# Changing a nanobody against a DUF1844 domain-containing protein

The target is a DUF1844 domain-containing protein from unclassified Candidatus Omnitrophota.

Target sequence: MEEEKKNFVPPEPDFTFFVTTLSLQASIALGQIANPATSKTEIDLVQAKFLIDTLGMLQDKTKGNLNDGEYKLLENLLYDLRSIYLSKEKGEKK

Starting nanobody, numbered sequentially along the chain: QVQLVESGGGLVQAEGSLRLSCLVSGDISYYFYIGWYRQAPGKQREFVARIYILDVINYADSVRGRFTISKDNSKKTLYLQMGSLQPEDTAVYYCRLLSSGSYWGQGTQVTVSS

Predicted structure:
Amino acid sequence: MEEEKKNFVPPEPDFTFFVTTLSLQASIALGQIANPATSKTEIDLVQAKFLIDTLGMLQDKTKGNLNDGEYKLLENLLYDLRSIYLSKEKGEKK
Amino acid sequence: QVQLVESGGGLVQAEGSLRLSCLVSGDISYYFYIGWYRQAPGKQREFVARIYILDVINYADSVRGRFTISKDNSKKTLYLQMGSLQPEDTAVYYCRLLSSGSYWGQGTQVTVSS
């Protein structure tokens, strides 16, 4: 019964975990990951744009306050997601 | 700094199987995904399979049901089990890691003959 409580220390919430979970949600909305509820890959560009714009807002709000790893990760996430968004916006998927 | 080294490519007959490996060295903390891409001669590099954070997996439609991506964290190795191989699967296969860096391996050739 007591086996985990003494040795378990939950991780501190951090910026990296937060932005990667948002990026996962954006990837679902971009049809890159199947929706767990439907088991289908579906595209919702309105939601995808909102999530990507949210990450961009976080980049702006955190300017000058991220360590190098956090900054580079967020930059890579935005680049990757925006590239996929533009591809889907051109109507390559019906 | 991260390095990715692919192995396991080769020549195989159609309907055959191969298993690719990607050995990861360096710090892979805070990655978003690790996966496989491929590039056939004269074509753009294309997505094959990815494992995202929280072990969420996705496959390209062209390989779904035939390929299986997996990883062994203790060996720092990503795998791609390829079954029911067809000549159109012929390509250089690349391992990719997206983290605080965007890393690619040098690739391993897979050639599927009829």

Every structure and outcome here comes from computational prediction, and none has been measured.

## Trial 1: R50N

The change R50N, in the nanobody's CDR2, makes the modelled interface deteriorate sharply. R50 donates a hydrogen bond to Q32 in a target loop, but with asparagine the nanobody cannot be placed reliably on the target. Asparagine can also donate hydrogen bonds, though it may be too short to reach. The starting sequence remains the working design.

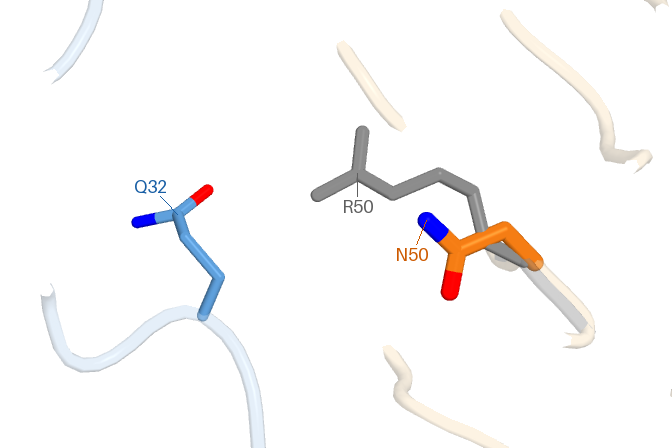
R50N is overlaid on the earlier pose near target Q32, with the old side chain gray, the new one orange and target residues blue. Throughout, dashed lines are the polar contacts of just the one model drawn; a bond that most other predictions lack is treated as absent in the text.

## Trial 2: L98I and S100T

With L98I and S100T in CDR3, the modelled interface deteriorates greatly. The nanobody's L98 rests against target D80 and its S100 against target G69, whereas the variant has no dependable binding mode. Both new side chains branch next to the backbone, which might crowd the target helix, but their effects cannot be separated. Neither is kept.

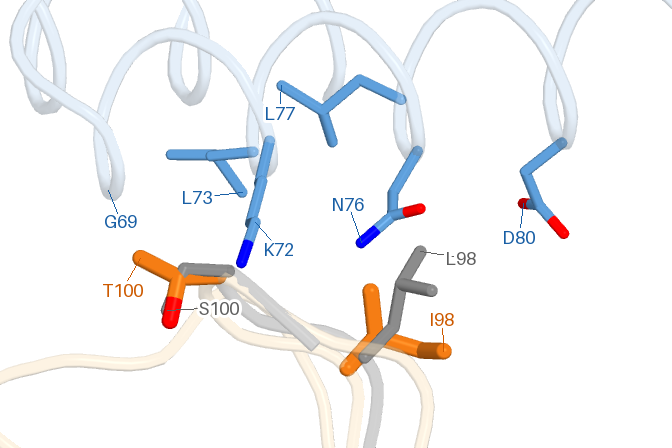
L98I and S100T are overlaid on the earlier pose beside target G69, N76, L77 and D80.

## Trial 3: N58F

N58F in CDR2 brings a large deterioration in the modelled interface. N58 hydrogen-bonds to the backbone of target Q32 and lies against Q32 and I33. Phenylalanine is bulkier and has no polar group to offer that backbone, which may be why the predicted placement becomes unreliable. The change is discarded.

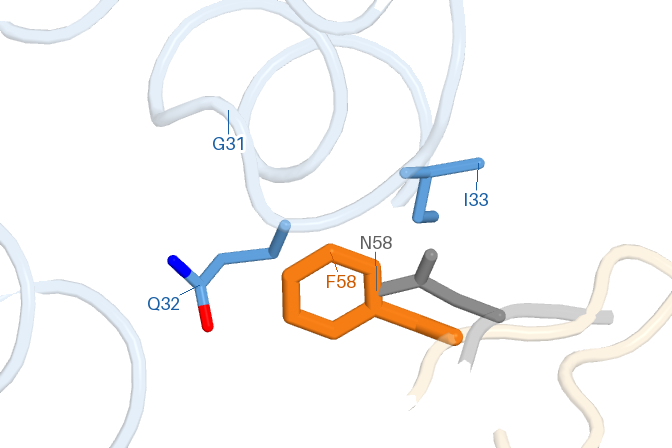
N58F is shown with target G31, Q32 and I33.

## Trial 4: L54R

L54R in CDR2 makes the modelled interface improve. Leucine only grazes target L24, while arginine lies along F17 and L24 and hydrogen-bonds to T21 and the backbone of F17. Its long hydrocarbon stem and polar tip seem well matched to a helix that mixes oily residues with threonines.

Elsewhere, nanobody V56 loses its packing with target L24, and nanobody N58 with target I33. Even so, R54 enters the working design.

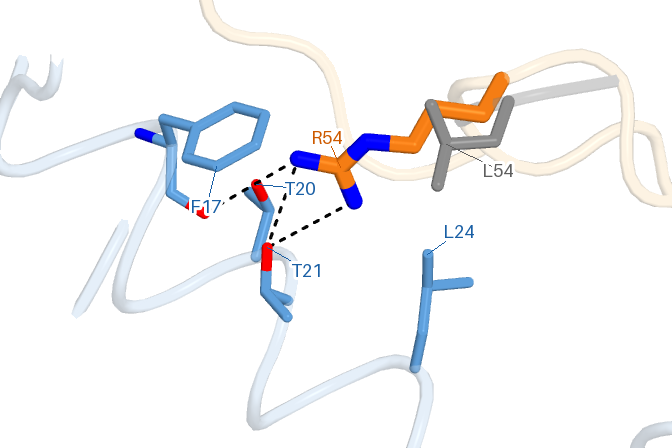
L54R is shown with target F17, T20, T21 and L24.

## Trial 5: I53V

After I53V in CDR2, the modelled interface improves. Isoleucine touches target T20 and L24, and valine, one carbon smaller, keeps only L24. The neighbouring nanobody residue R54 now gains a hydrogen bond to T20, so trimming one side chain may give the next better access to the helix. V53 is carried forward with R54.

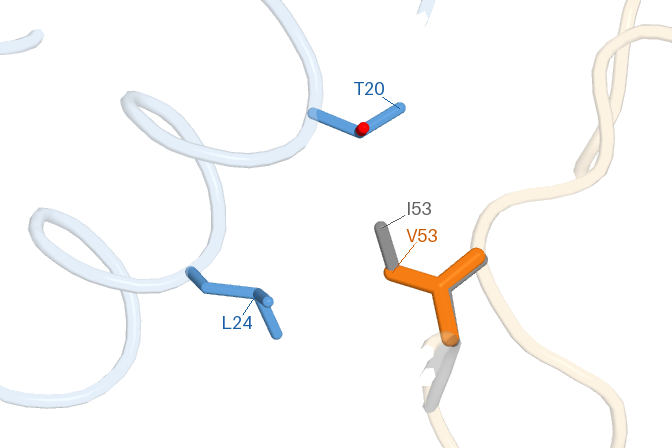
I53V is shown with target T20 and L24.

## Trial 6: R50A

The change is R50A, and the modelled interface deteriorates severely. Alanine cannot reproduce arginine's hydrogen bond to target Q32, and no trustworthy placement emerges. As with asparagine, a shorter, uncharged side chain seems unable to do arginine's job, whether at the target or in supporting the nanobody's own surface. R50 stays.

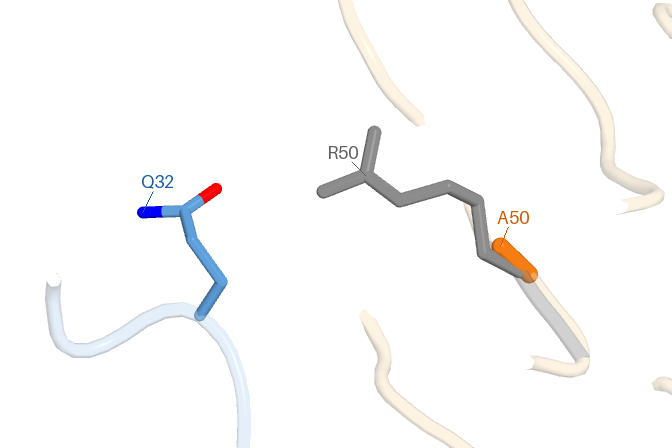
R50A is overlaid on the earlier pose near target Q32.

## Trial 7: F32P

With F32P in CDR1, the modelled interface deteriorates heavily. The F32 ring bridges two target helices, touching T20, S23 and L24 on one and L77 on the other. The proline variant has no reliable binding mode, probably because proline cannot fill that space and also constrains the loop backbone. The working design keeps F32.

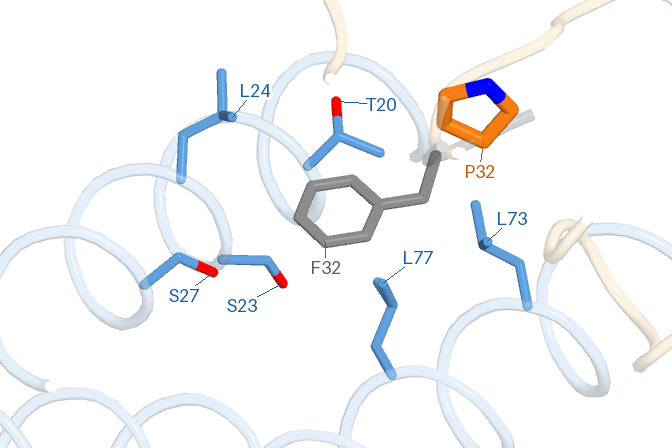
F32P is overlaid on the earlier pose among target T20, S23, L24 and L77.

## Trial 8: R54H

R54H causes the modelled interface to deteriorate markedly. Arginine lies against target F17 and L24 and hydrogen-bonds to T20 and T21, while histidine retains only the F17 contact. Its short, rigid ring apparently cannot span the same stretch of helix. Farther away, nanobody Y33 loses its packing with target D80, and nanobody L98 with target N76. R54 is retained.

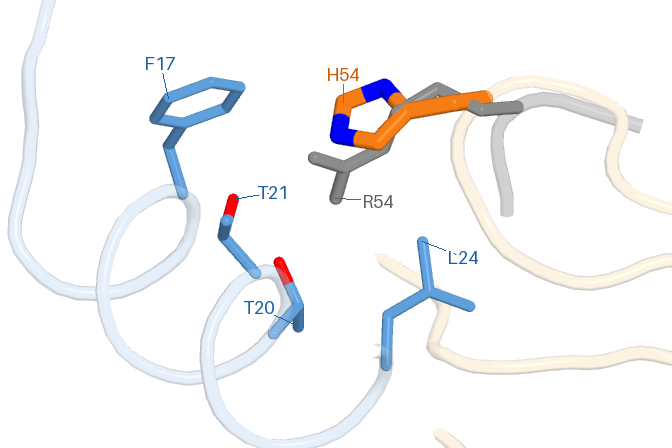
R54H is shown with target F17, T20, T21 and L24.

## Trial 9: Y30F and F32Y

When Y30F and F32Y are made together in CDR1, the modelled interface deteriorates sharply. In the working design, Y30 touches target T16, G69, E70 and L73 and hydrogen-bonds to N67, while F32 sits between the helices. The variant cannot be placed with confidence.

The pair removes a hydroxyl that has a likely partner and adds one near the target's nonpolar L24 and L77. Either could be costly, and both changes are dropped.

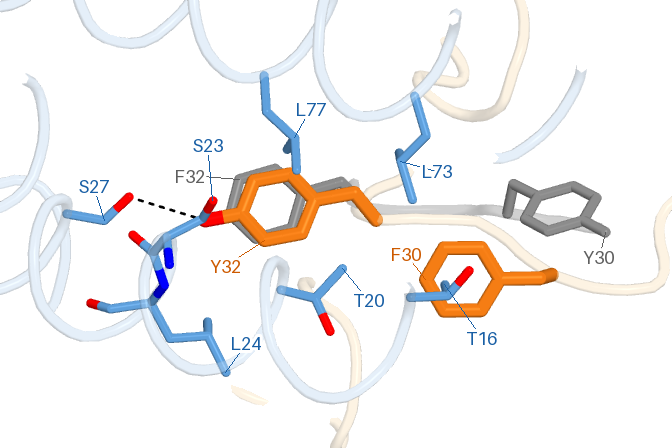
Y30F and F32Y are shown with target T16, T20, S23, L24, L73 and L77.

## Trial 10: L98N

L98N in CDR3 leads to a steep deterioration of the modelled interface. Leucine lies against target N76 and D80, and with asparagine the complex is no longer predicted reliably. Although those target residues are polar, the position seems to need leucine's nonpolar bulk against the helix. Polar neighbours do not always call for a polar side chain, and L98 stays.

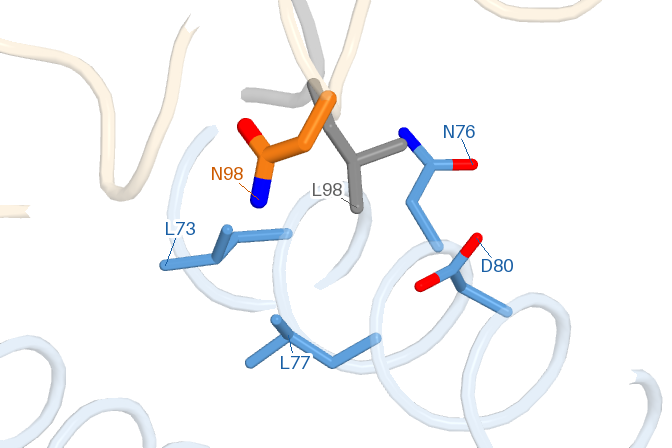
L98N is overlaid on the earlier pose beside target L73, N76, L77 and D80.

## Trial 11: Y52S and S102H

The changes are Y52S in CDR2 and S102H in CDR3, and the modelled interface deteriorates greatly. Nanobody Y52 covers target L24 and I33, whereas S102 only brushes target N76. The variant yields no dependable placement. Losing the aromatic cover over two hydrophobic residues is a plausible cause, but histidine's part is not tested separately. Neither change is adopted.

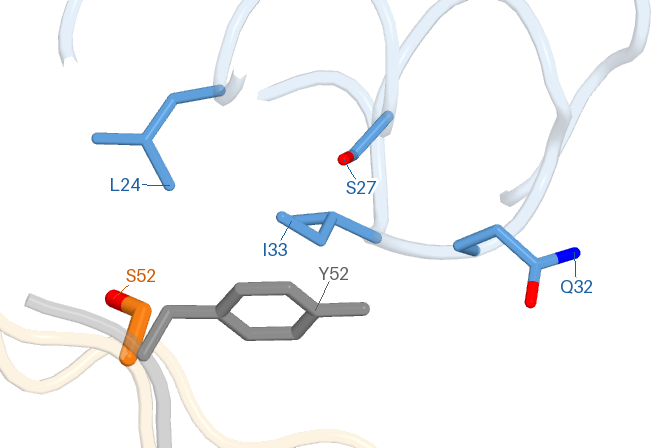
Y52S is overlaid on the earlier pose near target L24, S27, Q32 and I33.

## Trial 12: R50K and V53L

Combining R50K and V53L in CDR2 makes the modelled interface deteriorate severely. R50 hydrogen-bonds to target Q32 and V53 touches target L24, but the variant's binding mode is uncertain. Lysine keeps the charge without arginine's broad hydrogen-bonding tip, and leucine adds bulk where trimming helped before. Either or both may be responsible, and the working design is unchanged.

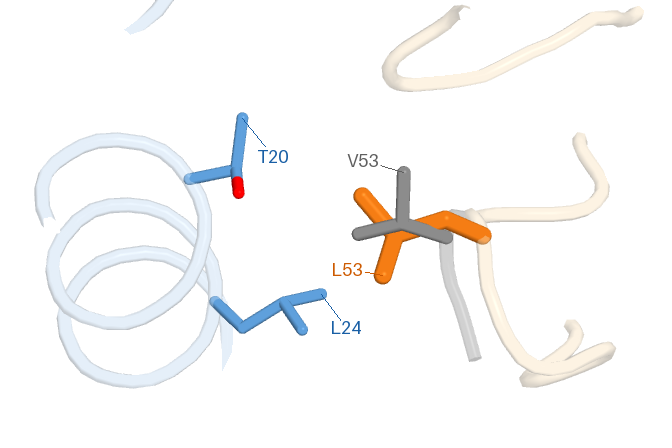
V53L is shown with target T20 and L24.

## Trial 13: Y30V and V53I

With Y30V in CDR1 and V53I in CDR2, the modelled interface deteriorates. Valine at 30 makes only faint contact with target T16 and L73, giving up tyrosine's packing with G69 and E70 and its hydrogen bond to N67.

Isoleucine at 53 touches target T20 again, and nanobody R54 loses its hydrogen bond there. This mirrors trial 5 and suggests that the two side chains compete for T20, although the cost cannot be divided between the changes. Both are set aside.

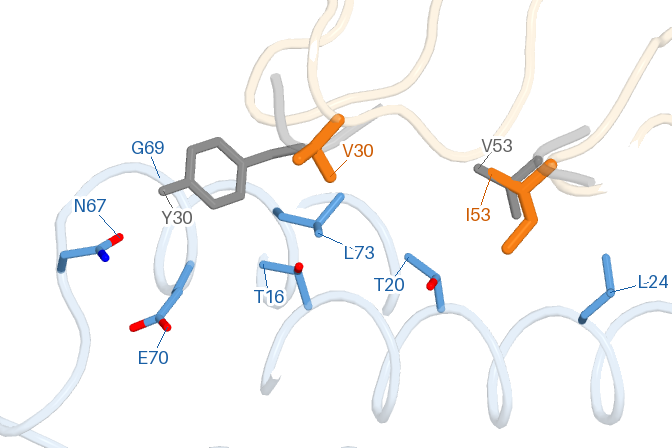
Y30V and V53I are shown with target T16, T20, L24, N67, G69, E70 and L73.

## Trial 14: R54E and S102R

R54E and S102R together make the modelled interface deteriorate. Glutamate at 54 only skims target F17, T21 and L24, and arginine's hydrogen bonds to T20 and T21 are gone. At 102, arginine settles against target N76 and Y79, where serine hardly reached N76. The loss in CDR2 probably outweighs any benefit in CDR3, and the pair is not kept.

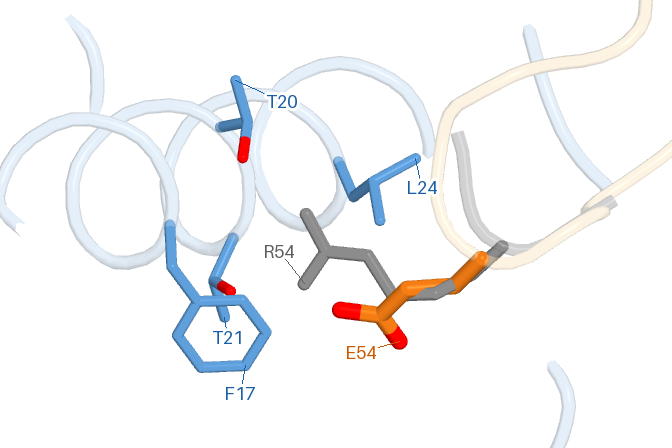
R54E is shown with target F17, T20, T21 and L24.

## Trial 15: F32K

The modelled interface responds to F32K with a large deterioration. Phenylalanine fits among target T20, S23, L24 and L77, while the lysine variant has no reliable placement. A flexible, charged chain is probably a poor substitute in this partly hydrophobic site. Together with the proline result, this points to a need for a flat, nonpolar ring, and F32 remains.

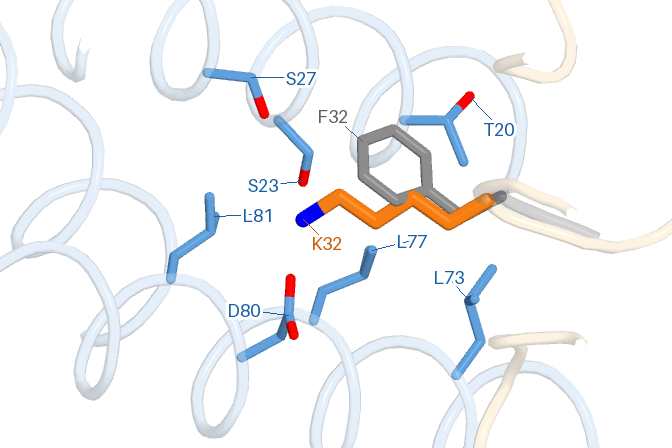
F32K is overlaid on the earlier pose among target T20, S23, L77 and D80.

## Trial 16: Y31F and N58T

With Y31F in CDR1 and N58T in CDR2, the modelled interface improves. Either ring at 31 only grazes target T20. Threonine at 58 keeps asparagine's hydrogen bond to the backbone of target Q32 but loses the packing against that residue.

The contacts do not explain the gain, and neither change can be credited alone. Unlike phenylalanine in trial 3, however, threonine keeps position 58 small and polar. Both changes join the working design.

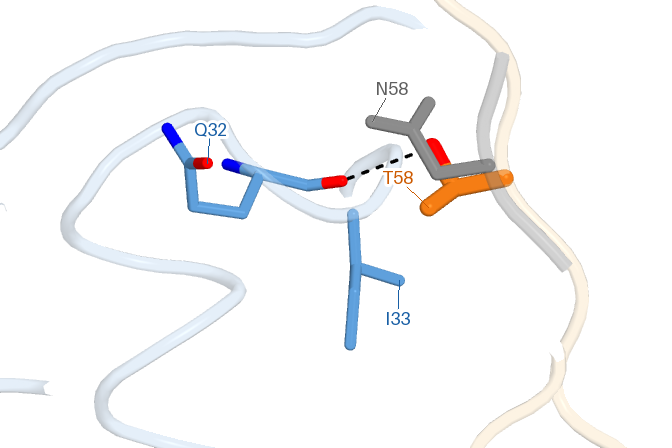
N58T is shown with target Q32 and I33.

## Trial 17: Y33K and S102Y

Y33K in CDR1 and S102Y in CDR3 make the modelled interface improve. Tyrosine at 33 touches and hydrogen-bonds to target D80, and lysine replaces this with a salt bridge. At 102, serine's faint contact with target N76 gives way to a tyrosine that lies against Y79 and D80 and hydrogen-bonds to D80. Nanobody L98 also gains contact with target L77.

The acidic D80 thus has a positive partner at 33 and a new donor at 102. This plausibly explains the gain, though each change's share is unknown. Both are carried forward.

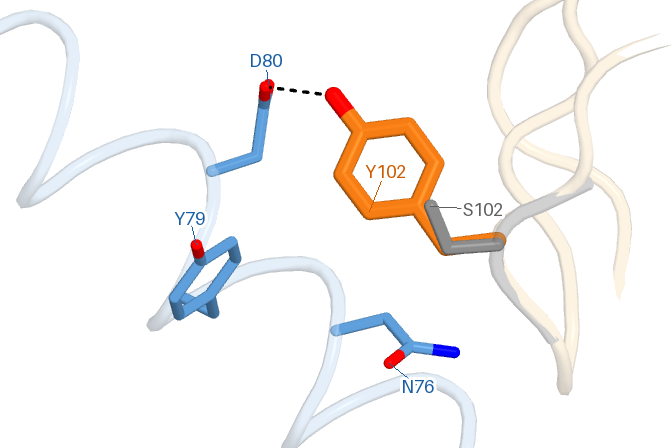
S102Y is shown with target N76, Y79 and D80.

## The final design

The best design overall comes from trial 17 and carries Y31F, Y33K, I53V, L54R, N58T and S102Y. Its modelled interface is confidently predicted and greatly improved over the start.

Final sequence: QVQLVESGGGLVQAEGSLRLSCLVSGDISYFFKIGWYRQAPGKQREFVARIYVRDVITYADSVRGRFTISKDNSKKTLYLQMGSLQPEDTAVYYCRLLSSGYYWGQGTQVTVSS

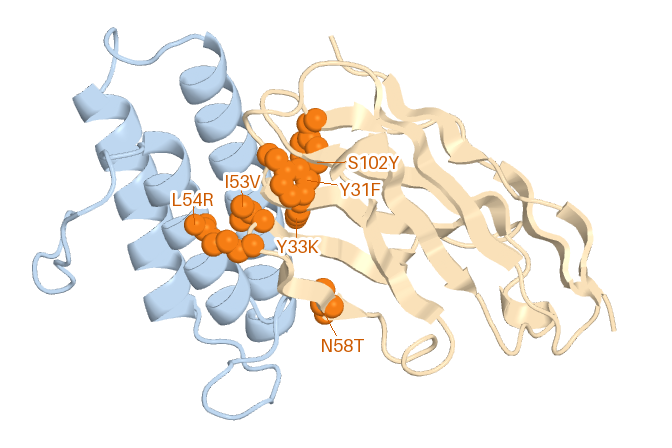
The final complex is shown with the target pale blue, the nanobody pale orange and the side chains that differ from the start as orange spheres.

## What this target wants from a binder

The predictions favor nonpolar cover across the target's helices and the adjoining loop. Nanobody F32 bridges target L24 and L77, Y52 covers L24 and I33, and L98 lies along N76, L77 and D80. Nanobody Y30 adds a ring against target L73 and a hydrogen bond to N67.

They also favor polar groups with the right reach. Arginine at 54 spans target F17, T20 and T21, helped by a small valine at 53. Lysine at 33 and tyrosine at 102, tested only as a pair, suit target D80, while nanobody S99 and S100 form backbone hydrogen bonds with target N76. A small polar residue is favored at 58, and arginine at 50: every variant replacing it fares much worse, although it is not among the final model's main contacts.

The predictions argue against proline or lysine at 32, asparagine at 98, a bulky ring at 58, and shorter side chains at 50 or 54. Replacing Y30 or Y52 also looks risky, though those changes appear only in pairs.